Scientist: This site on a bacterial NifU-like protein is mostly helical and mixes exposed hydrophobic side chains with charged and polar ones. How does a minibinder cover the greasy parts while satisfying their neighbors?

The target: MQDLTDLYQSVILDHNRRPRNRGKLPTANRVAHGENPSCGDQCTVYLRLDGDRIGDISFDGSGCAISQASASLMTLNLKGKTAPEAEAIYADVHHLVTTGKVDENNLSDLAALAGVHQFPARIKCATLGWHAALNALKGDPITATTETHKD

The starting binder, 92 residues long: GHHRKAVDKFKSEAQARKFLRDMLKYVREEAEADEEGKGPSDNEMKDFVAKWFEENKINESPDKVIVFFELLGADEVLKMTEDELFEMFKNY

In silico complex, binder last:
């Protein structure tokens, strides 16, 4: 009988090998950057907010396997969500990575991050992309590309 | 329930400890060879675990052990003894 936590490990490795939604998003109207000074991980989240919902989302950056897998999972789970829904999902993820306990909330693939709680140094790695996404939702929209960047 | 620990992927406690000694040696030797004292990357540790499982004919997925070392990180491995790693294996 396959252990459920074995399936969680394969999810982490799959998202490392084949990250979802990695790269710049040309249609993004919100962008935020985060970095973890302890380990040097960096993550930029690009999203397009269509009215009050995330229509599309991507990430790019560099970092440890945990930060990359978590950011990949984040993009799948935040697509289609409102900002309050995204904040609620992150609250459940934070609880998961700090306690290891899976709540009855819709954590599905995100439950794969449960192992992080046994490695406190990785909590910031696991949350980096989530913080960047929430910051992008809070920030001012990017003016369309017609805005000229000053040198 | 059926939450197998990292140590349970090995045929015996002795085999798990041999793996951990081999991994520690690998990580330490890589750090000694590196100009900045860095241990192996996450991908290099992954390849080491997969190869070790294959060479020792372990009939289990290496994934739990691979992710354990991704969570721990080579920098933390460099600070640890075999006994400390073994205790973490028993609890992961």
């Amino acid at each position: 009988m396959q252990d459920l936590t074995d399936l969680y490990q394969s999810v982490i490795l799959d998202h490392n090998r084949r990250p979802r939604n990695r790269g710049k998003l040309p249609t993004a109207n919100r962008v935020a950057h985060g970095e973890n000074p302890s380990c040097g991980d960096q993550c930029t989240v690009y999203l397009r907010l269509d009215g009050d919902r995330i229509g599309d989302i991507s990430f790019d950056g560099s970092g440890c396997a945990i930060s990359q897998a978590s950011a990949s999972l984040m993009t799948l789970n935040l697509k289609g969500k409102t900002a309050p829904e995204a904040e609620a999902i992150y609250a459940d993820v934070h609880h998961l990575v700090t306690t290891g306990k899976v709540d009855e909330n819709n954590l599905s693939d995100l439950a794969a991050l449960a192992g992080v709680h046994q490695f406190p140094a990785r909590i910031k790695c696991a949350t980096l992309g989530w913080h960047a996404a929430l910051n992008a939702l809070k920030g001012d929209p990017i003016t369309a590309t017609t805005e000229t960047h000053k040198d | 329930g059926h939450h197998r620990k990292a140590v349970d992927k090995f045929k015996s406690e002795a085999q798990a400890r041999k793996f951990l000694r081999d991994m520690l040696k690998y990580v330490r030797e890589e750090a000694e060879a590196d100009e900045e004292g860095k241990g192996p990357s996450d991908n290099e540790m992954k390849d080491f675990v997969a190869k070790w499982f294959e060479e020792n004919k372990i009939n289990e997925s290496p994934d739990k052990v691979i992710v354990f070392f991704e969570l721990l990180g080579a920098d933390e491995v460099l600070k640890m003894t075999e006994d400390e790693l073994f205790e973490m294996f028993k609890n992961y």

Colleague: All structures and binding changes here come from a prediction model, not from measurement. Initially, binder helix 3 lies across target Q9, I12, L13 and A65 and reaches F119. Each step modifies the incumbent, the best design so far.

Scientist: What does K64I+I66K do in helix 3?

Colleague: It is predicted to bind far more weakly. Binder K64 hydrogen-bonds to target T5 and rests against Q9, while binder I66 touches target L13. Isoleucine cannot make that hydrogen bond, but the variant has no reliable pose, and neither mutation can be blamed individually.

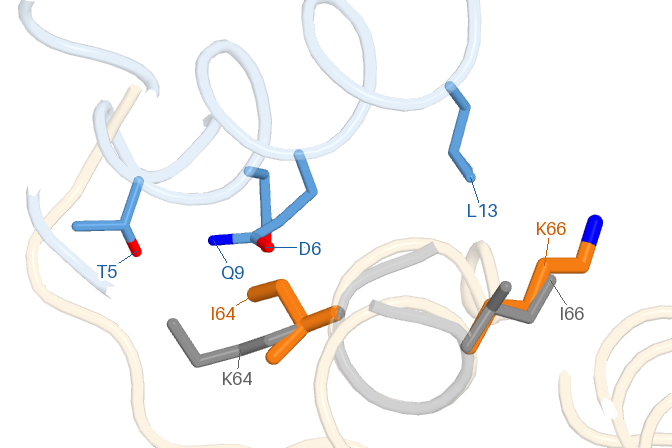
K64I+I66K overlaid near target T5, D6, Q9 and L13, with old side chains gray, new ones orange and target residues blue. Each close-up shows one of several predicted models, with close polar atoms joined by dashes; the text follows the consensus of the predictions, so the two can differ.

Scientist: And V67I, in the same helix?

Colleague: It is predicted to impair binding sharply. Valine nestles against target Q9, I12 and L13; isoleucine keeps only Q9 and L13. The binder shifts, gaining a salt bridge from its K64 to target D6 but losing its K9 bridge to D6 and its D42 contacts with target A65. One extra methylene may be too much here.

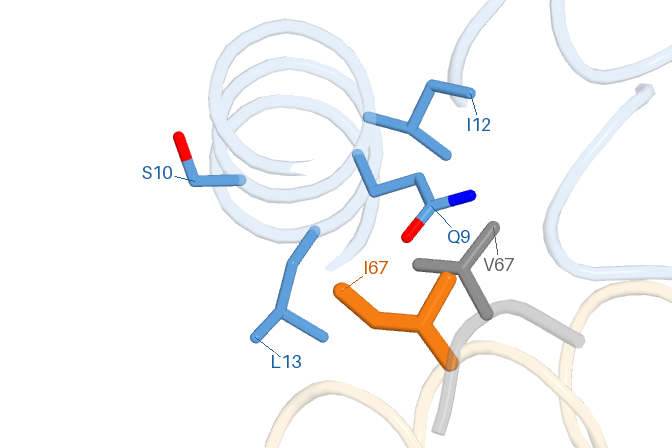
V67I beside target Q9, S10, I12 and L13.

Scientist: How about D63Y, a turn earlier?

Colleague: That underperforms badly in silico. The aspartate lies against target Q9 and L13, whereas tyrosine yields no dependable pose. The position may favor a short side chain.

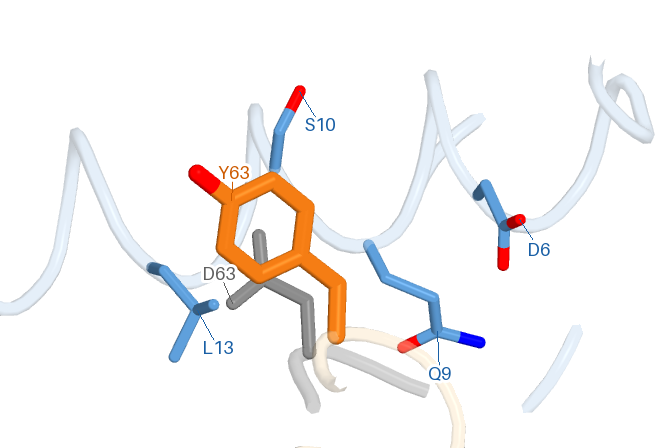
D63Y with target D6, Q9, S10 and L13.

Scientist: What about Y92Q, at the binder's C-terminus?

Colleague: It is predicted to diminish binding greatly. Tyrosine both hydrogen-bonds to target Q9 and leans on F119. Glutamine can hydrogen-bond but lacks the ring, which may be why no convincing complex emerges.

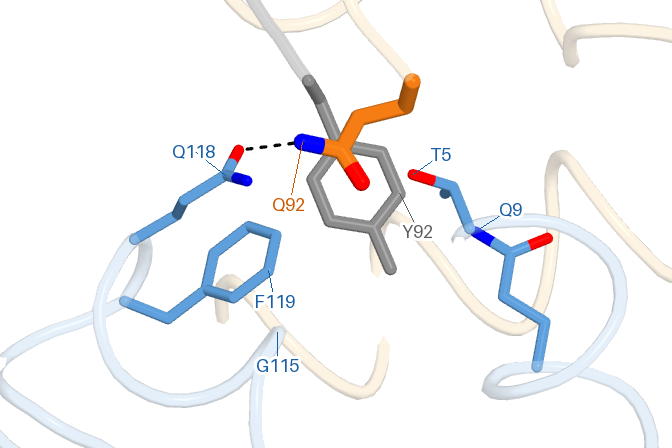
Y92Q among target T5, Q9, G115, Q118 and F119.

Scientist: And V67D+Y92F?

Colleague: The pair is predicted to bind more weakly. Binder F92 still touches target Q9 and F119, but without the hydroxyl's hydrogen bond. Binder D67 keeps L13, gives up Q9 and I12, and forms a salt bridge with target R17. The pose moves, again breaking the binder's K9 and D42 contacts, and the new polar interactions apparently fail to compensate.

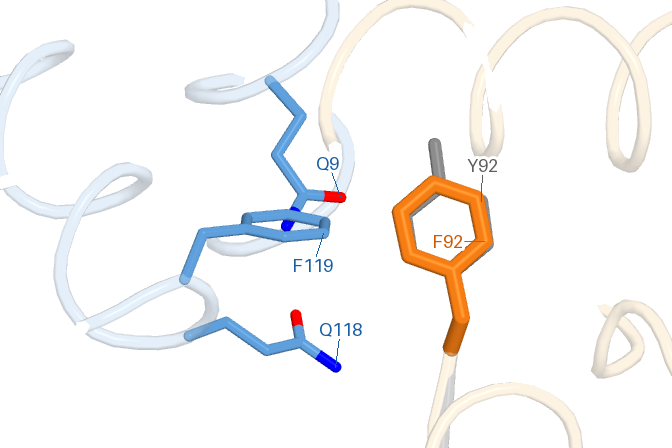
Y92F overlaid near target Q9, Q118 and F119.

Scientist: What happens with R4K+L71T?

Colleague: In silico it underperforms by a wide margin, with no trustworthy pose. Binder R4 has a backbone hydrogen bond with target D3, which lysine could in principle retain. Binder L71, in helix 3, contacts target I66, G115, V116 and F119 and has a backbone hydrogen bond with R122. Small, polar threonine is the likelier culprit, though the mutations are not separated.

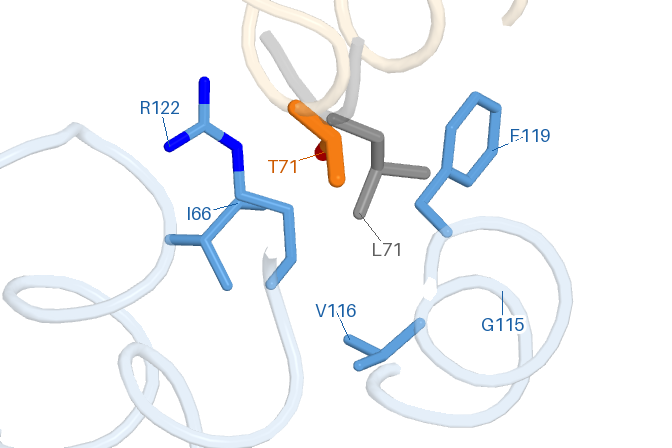
L71T overlaid near target I66, G115, V116, F119 and R122.

Scientist: And R4H+D63E?

Colleague: Together they are predicted to impair binding. Binder H4 merely grazes target D3, and the longer E63 loses aspartate's hold on Q9 and L13. In the shifted pose, binder K64 and E70 pair with target D6 and R17, while binder K9 and D42 lose their partners. Preserving the charge at position 63 does not preserve its contacts here.

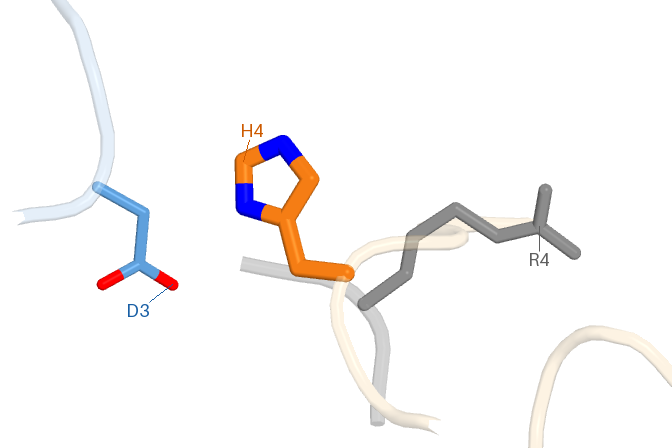
R4H overlaid beside target D3.

Scientist: How does V67L+L72I fare?

Colleague: It is predicted to bind much more weakly. Binder V67 fits against target Q9, I12 and L13, and binder L72, also in helix 3, meets F119. Both replacements stay hydrophobic, yet no credible pose remains, suggesting that shape matters at one or both positions.

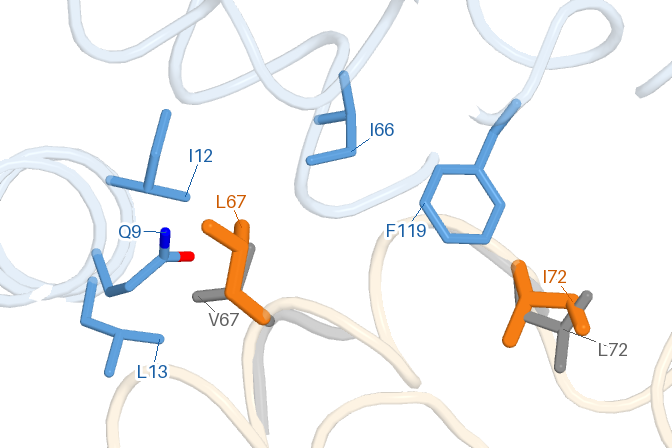
V67L+L72I overlaid near target Q9, I12, L13, I66 and F119.

Scientist: What about L72H alone?

Colleague: This mutation is predicted to diminish binding severely, leaving the binder's placement uncertain. Histidine is flatter and more polar than leucine, and probably a poorer partner for target F119 in this spot.

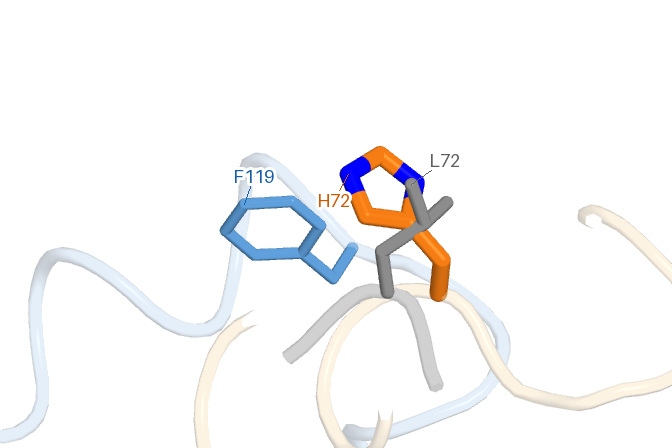
L72H next to target F119.

Scientist: And L71M+L72Y?

Colleague: That step underperforms heavily in silico. Both binder leucines border target F119, and L71 also reaches I66, G115 and V116. Flexible methionine and bulky tyrosine may not reproduce their fit, but without a reliable pose the cause stays unclear.

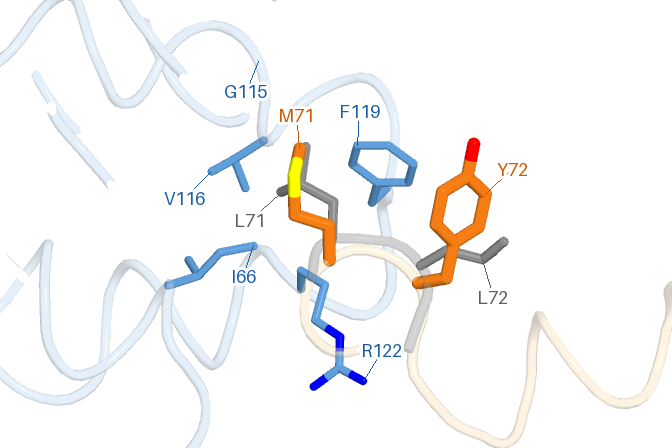
L71M+L72Y with target I66, G115, V116, F119 and R122.

Scientist: What comes of L72P+Y92R?

Colleague: It is predicted to impair binding drastically, and the model finds no settled arrangement. Both original side chains touch target F119. Proline can disrupt a helix, and arginine puts a charge where the aromatic ring sits, so either could be responsible.

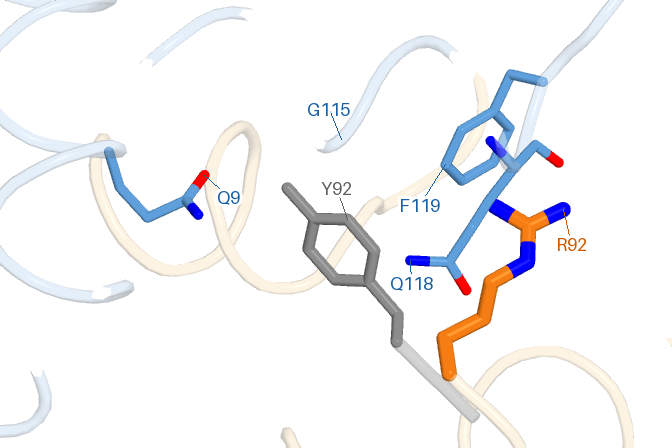
Y92R overlaid near target Q9, G115, Q118 and F119.

Scientist: And M88E, in helix 5?

Colleague: The variant is predicted to bind far more weakly. Methionine is another partner of target F119, and glutamate gives no dependable complex. Burying a carboxylate against a phenyl ring would presumably cost too much lost hydration.

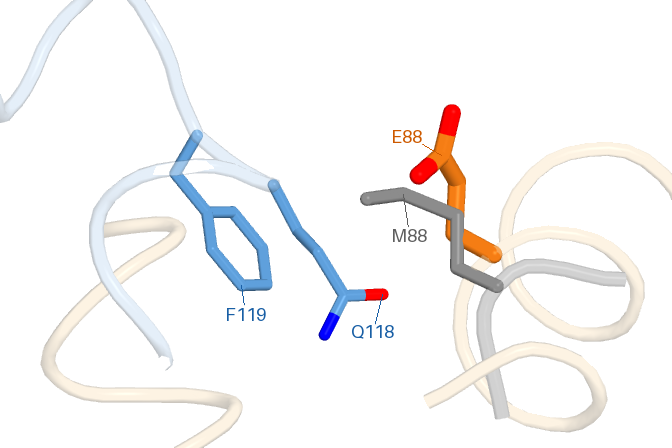
M88E overlaid near target Q118 and F119.

Scientist: What does K9R+A33E do?

Colleague: It is predicted to boost binding and becomes the incumbent. In the binder's N-terminal loop, K9 forms a salt bridge with target D6; arginine's broader charged group engages both D3 and D6. Binder position 33, in helix 1, has no lasting target contact before or after, and binder K64 loses its hydrogen bond to T5. The added bridge is a plausible cause, but K9R is not tested alone.

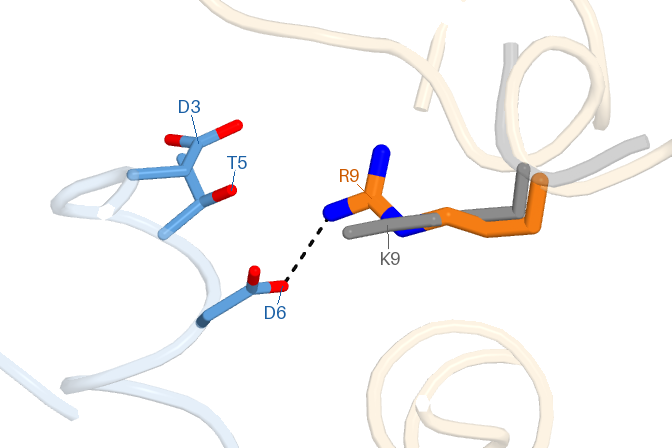
K9R with target D3, T5 and D6.

Scientist: On that background, how about E70I in helix 3?

Colleague: It outperforms the incumbent in silico and is carried forward. The glutamate touches target A65 and has a backbone hydrogen bond with R122. Isoleucine lacks that bond, but keeps A65 and adds target I66. A nonpolar side chain seems better matched to these nonpolar neighbors.

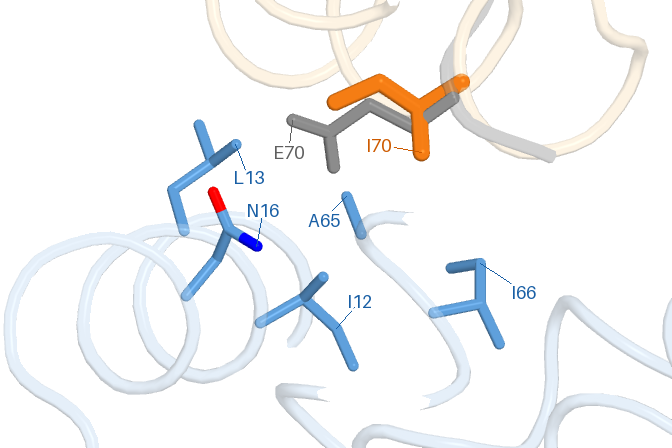
E70I among target I12, L13, N16, A65 and I66.

Scientist: And K46I+I66K?

Colleague: This pair is predicted to improve binding, and both mutations are kept. Binder K46, in helix 2, has no steady target contact, whereas I46 reaches target L13. Binder K66 still touches L13, probably through its hydrocarbon stem, and binder N43 gains a hydrogen bond to target N16. I66K also appears in the first step, so its effect may depend on context, or K64I may explain that loss. Neither step isolates it.

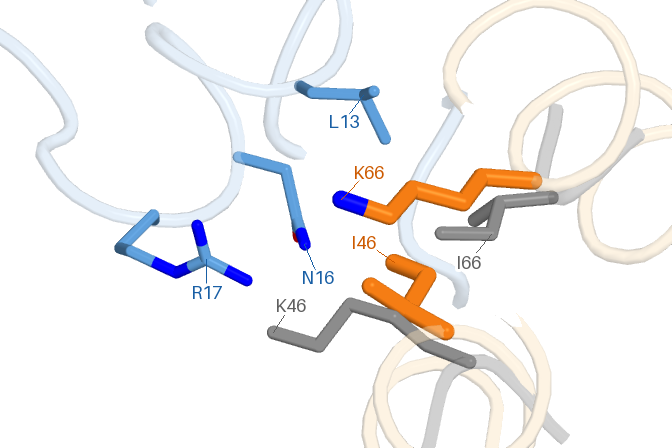
K46I+I66K beside target L13, N16 and R17.

Scientist: Which design is best overall?

Colleague: The one carrying K9R+A33E+K46I+I66K+E70I. It has a confidently modelled interface and is predicted to bind far more tightly than the starting design.

Its sequence: GHHRKAVDRFKSEAQARKFLRDMLKYVREEAEEDEEGKGPSDNEMIDFVAKWFEENKINESPDKVKVFFILLGADEVLKMTEDELFEMFKNY

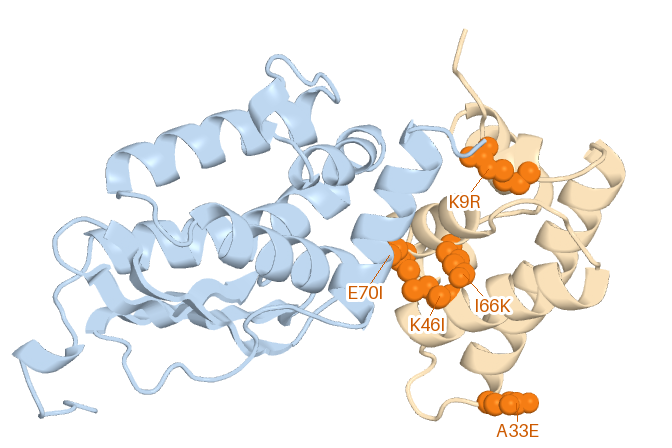
The final complex, with the target pale blue, the binder pale orange and side chains that differ from the start as orange spheres.

Scientist: So what does this target want from a binder?

Colleague: The predictions favor close nonpolar cover in two areas. Target F119 is surrounded by binder F68, L71, L72, M88 and Y92, whose hydroxyl can also bond to Q9. Target L13 is covered by compact V67 and short D63, alongside I46 and K66. Between them, binder I70 meets target A65 and I66.

Polar contacts complete the interface: binder R9 pairs with target D6, though its D3 bridge is absent from the final model, binder D42 bonds to the backbone of A65, and binder N43 bonds to N16.

The predictions argue against enlarging binder positions 63 and 67, putting polar replacements at 72 or 88, or removing the ring at 92. Even conservative swaps in this core fare poorly, so they favor keeping it intact and adding contacts around its edges.